# Minibinder substitutions against an HpcH/HpaI aldolase domain

The target is a bacterial HpcH/HpaI aldolase/citrate lyase domain-containing protein.

Target sequence: MELRVNRAKQKLANGEIVTIVSGITHPDDIDAVGPLGFDGIWLEGEHGATDASDLGNLTRACDIWGMTSVARINLNEQGLIYRTLDRGAQAIVVPHVNNAAEARNVVEGGKFTPKGKRGMFTSRQGLGVSNYFDSANDQPDVNSSHRGHHRMGKLR

Starting binder, the first reference: EEEEEEDEEEEDEAEERFKARLKELGLDEEVREFILKMFKGLRRFARRRRPLSIMFILPEKDPDSPRLRILRADMRGPVTFYDDEIN

Co-folded model of the target and the binder:
């Protein structure tokens, strides 16, 4: 069995626009929008209430509909990074990454040896997946925000 | 009945602004029609709920830039587009 497709990543690699719904906090609402054709769901943990206790069911609902779960966390902290991925997020957004060292810290938290320091554990996304620790390292995870803070109220 | 008519008029105006904004992005007509259908579905779902939004992640055209361009459309009330960039 292979890893679940990361739809948003696949479309970006093909030069296609990605559409993601934000503001959802309950898996029932993911089911309600699932038929609409969006590529992903934004799970807000920096400026919203989503945390590790919520992620399991939210990411399950995303998986059911083939949508990428994109989880924003509030700290560039390796434990939070891999815990978020272990709860089933296919993508993670780490705030305030402003230099190479901070970017390496994200990679170290998100990738298994030898590419990083993520704890070697077969989480839900890895169940039944041959070569999980290798294949998980080959799927791109999430970018970070730079300086921009994901500002949402200003037009240029 | 009057309330429904006013709501439909506001929805038409928001839809037209959304269509115009999609054209400004340079997307193919087929892609725009698909996104518009998703917008209508999401907006109907969000009418009585917390504000939802659509985030668009645009492919980076500058290979030397790690940035992703994000465009956001809020779904409650008048539709408003925001343009921001992230890395």
């Amino acid at each position: 069995m292979e890893l679940r497709v990361n739809r948003a990543k696949q479309k970006l690699a093909n030069g296609e626009i990605v559409t993601i719904v934000s503001g959802i906090t309950h898996p029932d609402d993911i089911d309600a929008v699932g038929p609409l054709g969006f590529d992903g769901i934004w799970l807000e943990g920096e400026h919203g209430a989503t945390d590790a206790s919520d992620l399991g069911n939210l990411t399950r609902a995303c998986d059911i509909w083939g949508m990428t779960s994109v989880a924003r966390i509030n700290l560039n902290e390796q434990g939070l990074i891999y815990r978020t991925l272990d709860r089933g997020a296919q993508a993670i957004v780490v705030p305030h990454v402003n230099n190479a060292a901070e970017a390496r810290n994200v990679v170290e938290g998100g990738k298994f040896t030898p590419k990083g320091k993520r704890g070697m554990f077969t989480s839900r996304q890895g169940l039944g997946v041959s070569n999980y620790f290798d294949s998980a390292n080959d799927q791109p995870d999430v970018n970070s925000s730079h300086r921009g803070h994901h500002r949402m109220g200003k037009l240029r | 009945e009057e309330e429904e008519e006013e709501d439909e008029e506001e929805e038409d105006e928001a839809e037209e602004r959304f269509k115009a904004r999609l054209k400004e992005l340079g997307l193919d007509e087929e892609v725009r029609e698909f996104i518009l259908k998703m917008f209508k579905g999401l907006r109907r779902f969000a009418r009585r709920r917390r504000p939802l939004s659509i985030m668009f992640i645009l492919p980076e055209k500058d290979p030397d830039s790690p940035r992703l361009r994000i465009l956001r459309a809020d779904m409650r009330g008048p539709v408003t587009f925001y343009d921001d960039e992230i890395n």

All structures and binding changes described here are computational predictions, with nothing measured at the bench.

## F56N

The binder with F56N is predicted to be a weaker hit than the reference. F56, on the binder's first strand, rests against target I17 and T19, whereas asparagine only grazes I17, V18 and T19. A small polar amide is a poor cover for the branched side chains of this target strand, so lost hydrophobic burial is the likely cost.

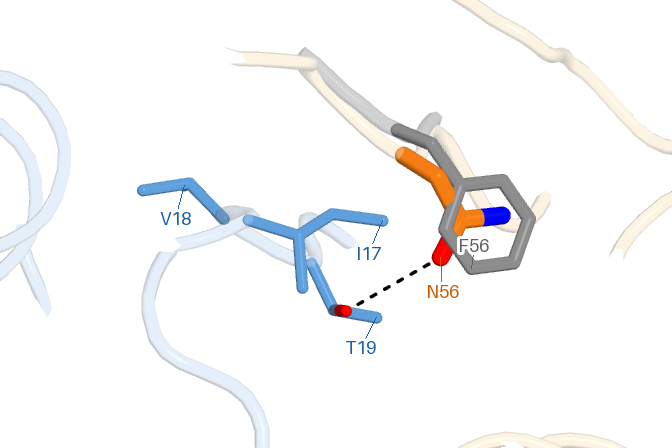
F56N beside target I17, V18 and T19, with the old side chain in gray, the new one in orange and target residues in blue. Dashes in these pictures mark polar contacts in a single prediction; the description keeps to bonds found in a majority of the models.

## I54V+F56W

After I54V+F56W, predicted affinity for the target is lower. Both first-strand positions keep their partners: V54 still meets target F38, and W56 still covers target I17 and T19. The binder settles differently, with its M38 leaving target L36, its I57 trading target L12 for M152, and its M55 reaching target I20. A shorter side chain at 54 or a bulkier ring at 56 may fit less well, but this mutant cannot separate the two.

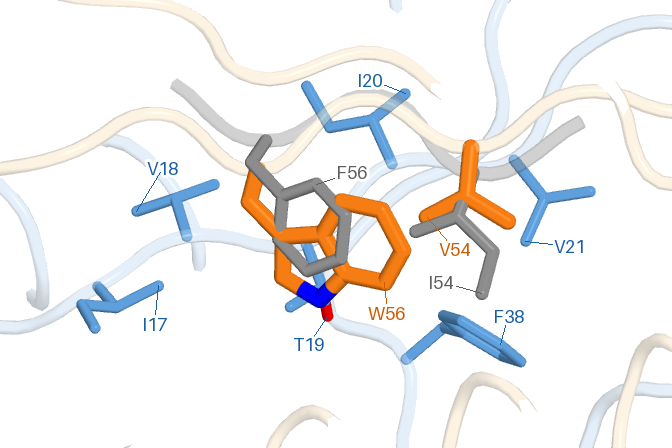
I54V+F56W with target I17, V18, T19, I20, V21 and F38.

## M38I+F56W

M38I+F56W weakens predicted affinity for the target. M38, on the binder's second helix, spreads across target T19, L36, G37 and F38. The mutant cannot be placed reliably on the target, so its contacts are unknown. Stiff, β-branched isoleucine may be unable to follow methionine's flexible reach. However, F56W is present in both this mutant and the previous one, and neither substitution can be blamed alone.

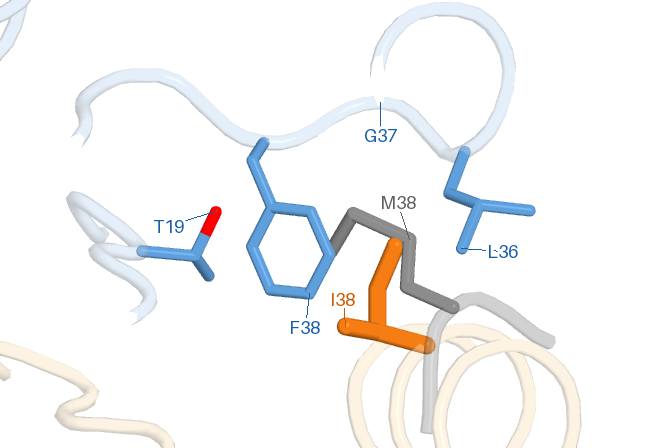
M38I with target T19, L36, G37 and F38.

## F45H

For the F45H mutant, we'd expect binding on par with the reference's. F45, further along the second helix, lies against D29, A32 and V33 of a target helix. Histidine retains only V33. This suggests that a smaller, more polar ring is enough here and that the other contacts add little. The reference keeps F45.

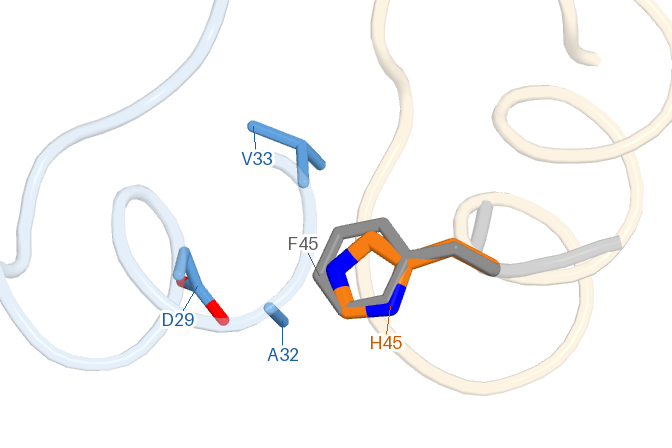
F45H beside target D29, A32 and V33.

## P59S

What P59S does to predicted binding is leave it much as it is. P59 sits in the loop after the binder's first strand, against the target loop residues G15 and E16. Serine gives these up and just brushes target L12. Neither proline's rigidity nor its contacts seem essential at this edge of the interface. The substitution is not carried forward.

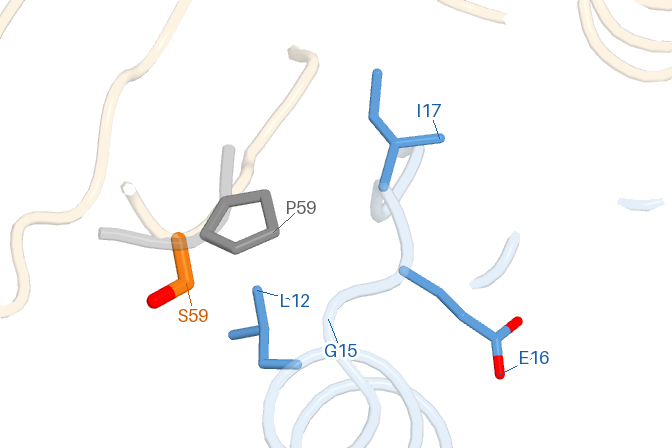
P59S near target L12, G15, E16 and I17.

## M55H

The binder with M55H is predicted to be a hit comparable to the reference. M55, in the first strand, makes a backbone hydrogen bond with target I20 and lays its side chain on target W42. Histidine preserves the backbone bond and exchanges W42 for target S22, which it touches and hydrogen-bonds to. The polar contact plausibly offsets the lost hydrophobic one, or the side chain may matter little. M55 stays.

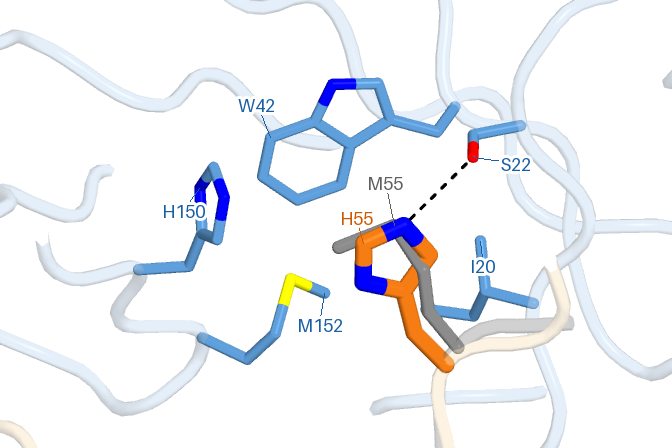
M55H with target I20, S22, W42, H150 and M152.

## M55P

After M55P, predicted affinity is far lower. The mutant has no dependable placement on the target. In the reference, binder S53, M55 and I57 pair through their backbones with target S22, I20 and V18, joining the two strands side by side. Proline has no amide hydrogen to donate and fits poorly within a strand, so it probably breaks this pairing at its center. Histidine, which keeps the backbone bond, carries no such predicted penalty.

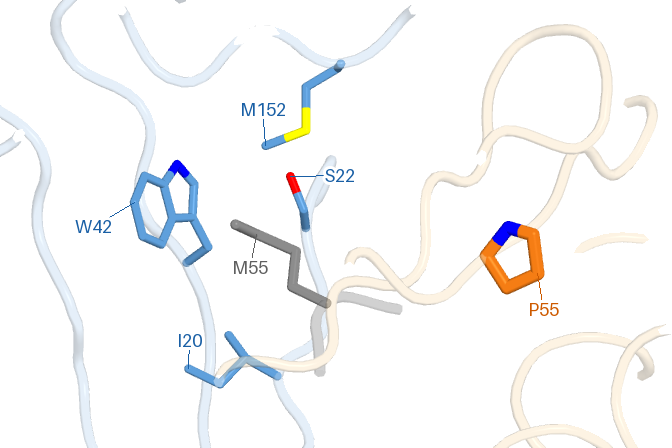
M55P laid onto the reference pose, with target I20, S22, W42 and M152.

## Y82I

Y82I improves predicted affinity for the target, and this mutant becomes the reference. Position 82 lies on the binder's third strand, and neither residue makes a lasting target contact. The binding pose moves, bringing second-helix V31 onto target I17 and F34 onto target I17 and T19. Meanwhile, binder M38 loses target L36 and binder I57 loses target L12. The benefit appears indirect: isoleucine favors strands and may adjust the fold so that the helix covers more hydrophobic surface.

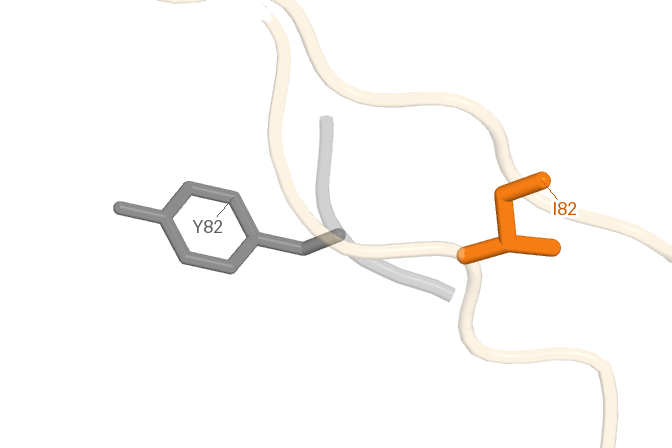
Y82I, with the old binder laid onto the new pose and no target residue near enough to draw.

## I35Y+I86R

For the I35Y+I86R mutant, we'd expect weaker binding than the reference's. In the second helix, I35 contacts target I17, while Y35 meets T19 instead. Near the binder's C terminus, I86 skims target R151, and R86 lies more fully against it. Binder L27 and M38 gain target I17 and T19, respectively, but V31 and F34 lose their hold on those residues. Tyrosine may crowd the helix off this patch, or the two arginines may repel each other; neither substitution is tested alone.

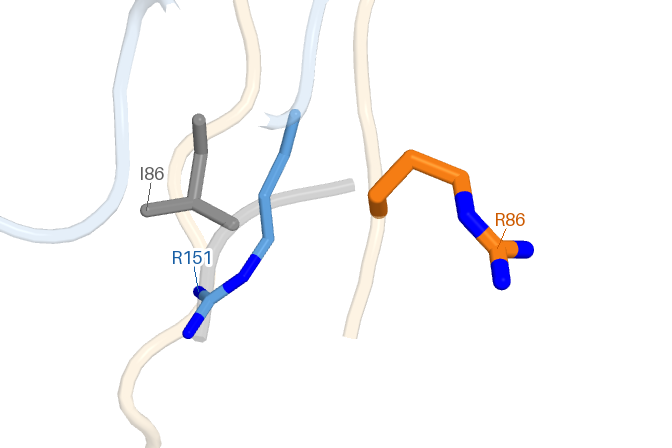
I86R beside target R151, with the old binder laid onto the new pose.

## F34H+M55E

What F34H+M55E does to predicted binding is weaken it. H34 fails to maintain phenylalanine's contacts with target I17 and T19, and binder V31 also leaves I17. E55 keeps the backbone bond to target I20 but swaps side-chain contact with target I20 and W42 for a hydrogen bond to S22. Binder I57 gains target L12 and I20, among other rearrangements. Since M55H makes a similar swap without predicted cost, uncovering I17 and T19 is a reasonable suspect, although glutamate's charge could also be responsible.

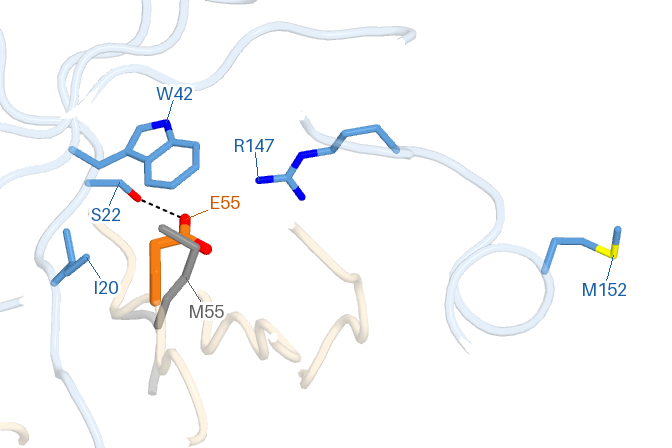
M55E with target I20, S22, W42, R147 and M152.

## R50Y

The binder with R50Y is expected to be about as strong a hit as the reference. R50, in the loop before the first strand, hydrogen-bonds to target T25. Tyrosine instead leans on target D29 and hydrogen-bonds to it. One peripheral polar contact replaces another, apparently an even exchange, and R50 is retained.

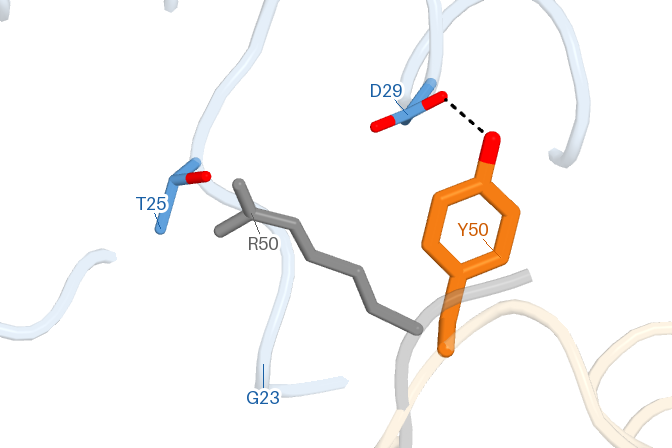
R50Y near target G23, T25 and D29.

## P78N

After P78N, predicted affinity is higher, and the substitution joins Y82I in the reference. Position 78, on the third strand, has no persistent target contact with either residue. The pose moves, but the contacts do not explain the gain. One possibility is that restoring a backbone amide hydrogen lets the binder's own strand form more regularly.

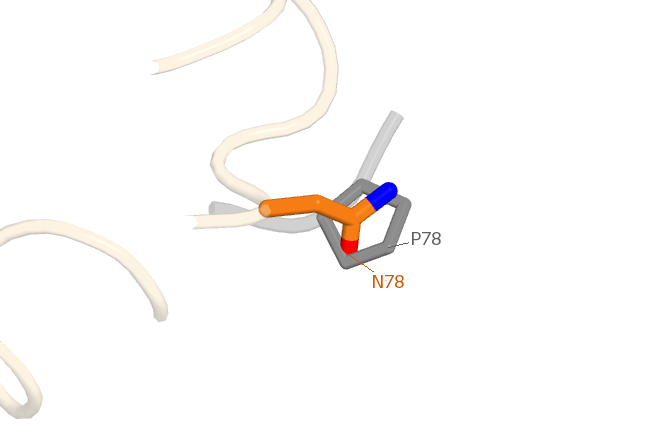
P78N, with no target residue near enough to draw.

## G41K+D84I

G41K+D84I raises predicted affinity, and both substitutions enter the reference. G41, in the second helix, scarcely reaches target L36. Lysine lies along L36 and hydrogen-bonds to its backbone, an arrangement suited to a long aliphatic stem with a polar tip. On the third strand, D84 touches target H146, whereas I84 has no consistent partner. As the pose adjusts, binder M38 trades target G37 for T19, and binder M55 loses side-chain contact with target I20.

The lysine contact is an attractive explanation. Yet lysine also suits a helix better than glycine, and isoleucine suits a strand better than aspartate, so the credit stays with the pair.

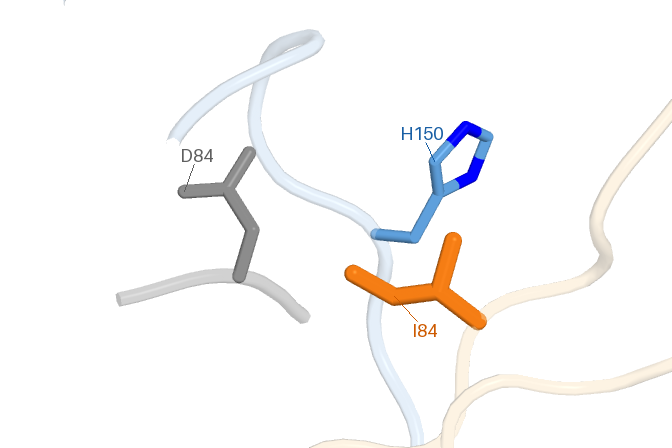
D84I near target H150, with the old binder laid onto the new pose.

## E24Y+V79G

For the E24Y+V79G mutant, we'd expect binding to match the reference's. Position 24 in the first helix and position 79 in the third strand make no sustained target contact before or after. The pose changes, bringing binder I57 against target I20 and binder I84 against target W42 and V93. These added contacts bring no net predicted benefit, and the pair is not kept.

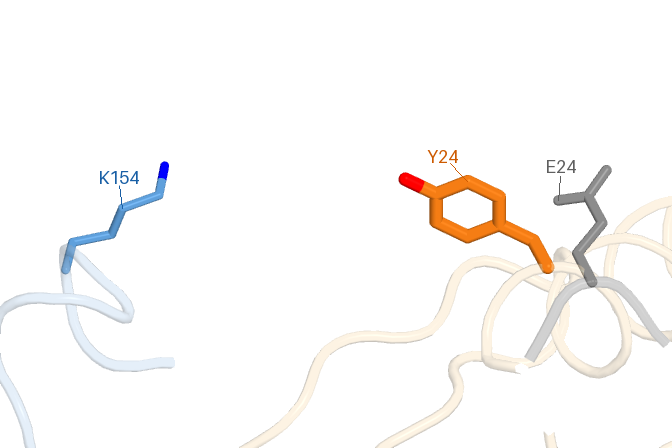
E24Y near target K154.

## M55L

What M55L does to predicted binding is leave it about the same. Leucine reproduces methionine's backbone bond to target I20 and its contact with target W42, as suits a hydrophobic residue of similar size. In a shifted pose, binder I57, L68 and I84 gain target I20, L12 and W42, respectively, while binder S53 loses a side-chain hydrogen bond with target S22. The reference keeps M55.

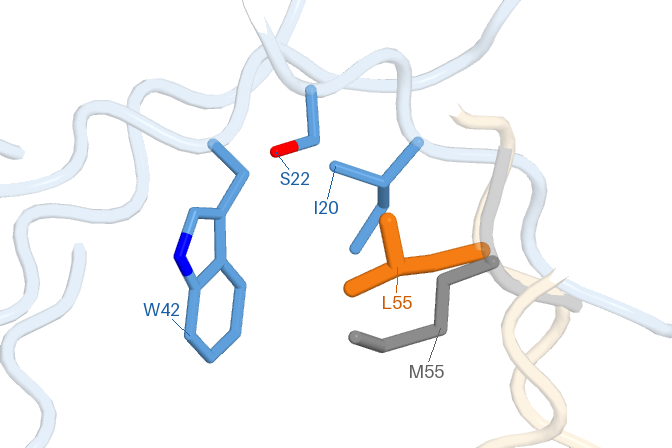
M55L with target I20, S22 and W42.

## The final design

The best design carries G41K+P78N+Y82I+D84I. It is predicted to bind far better than the starting binder, and its interface is modelled with confidence.

Final binder: EEEEEEDEEEEDEAEERFKARLKELGLDEEVREFILKMFKKLRRFARRRRPLSIMFILPEKDPDSPRLRILRADMRGNVTFIDIEIN

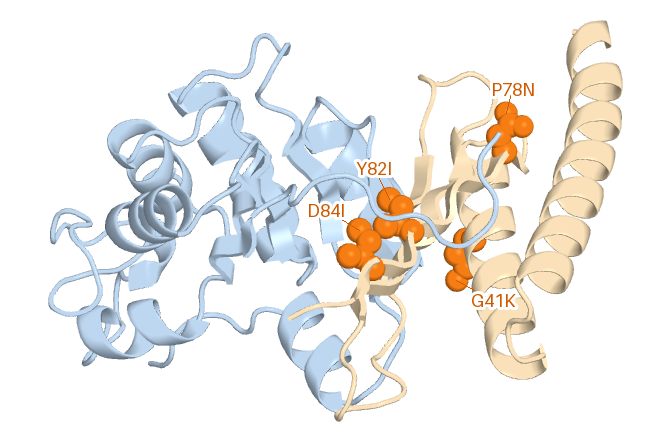
The final complex, with the target in pale blue, the binder in pale orange and side chains that differ from the start as orange spheres.

## What this target wants from a binder

The predictions favor a binder strand paired with target V18, I20 and S22 through the backbones of binder I57, M55 and S53. Position 55 accepts methionine, leucine or histidine, but proline should be avoided.

They also favor hydrophobic cover on either side of that pairing. Binder V31, F34, F56 and L58 gather around target I17, with both phenylalanines also reaching T19. Binder M38, L42 and I54 surround target F38, and binder I57 meets target L12 and V18. Phenylalanine is the best-supported choice at 56, where asparagine lowers predicted affinity. F56W, I54V, M38I, I35Y, I86R, F34H and M55E warrant caution, though each appears only in a double mutant. Binder K41 usefully reaches target L36, but its predicted gain is shared with I84. Positions 45, 50 and 59 tolerate the replacements tried.

Finally, the predictions favor N78 and I82 on the binder's third strand, although neither holds a contact with the target. Residues that shape the binder's fold and seating deserve attention alongside those at the interface.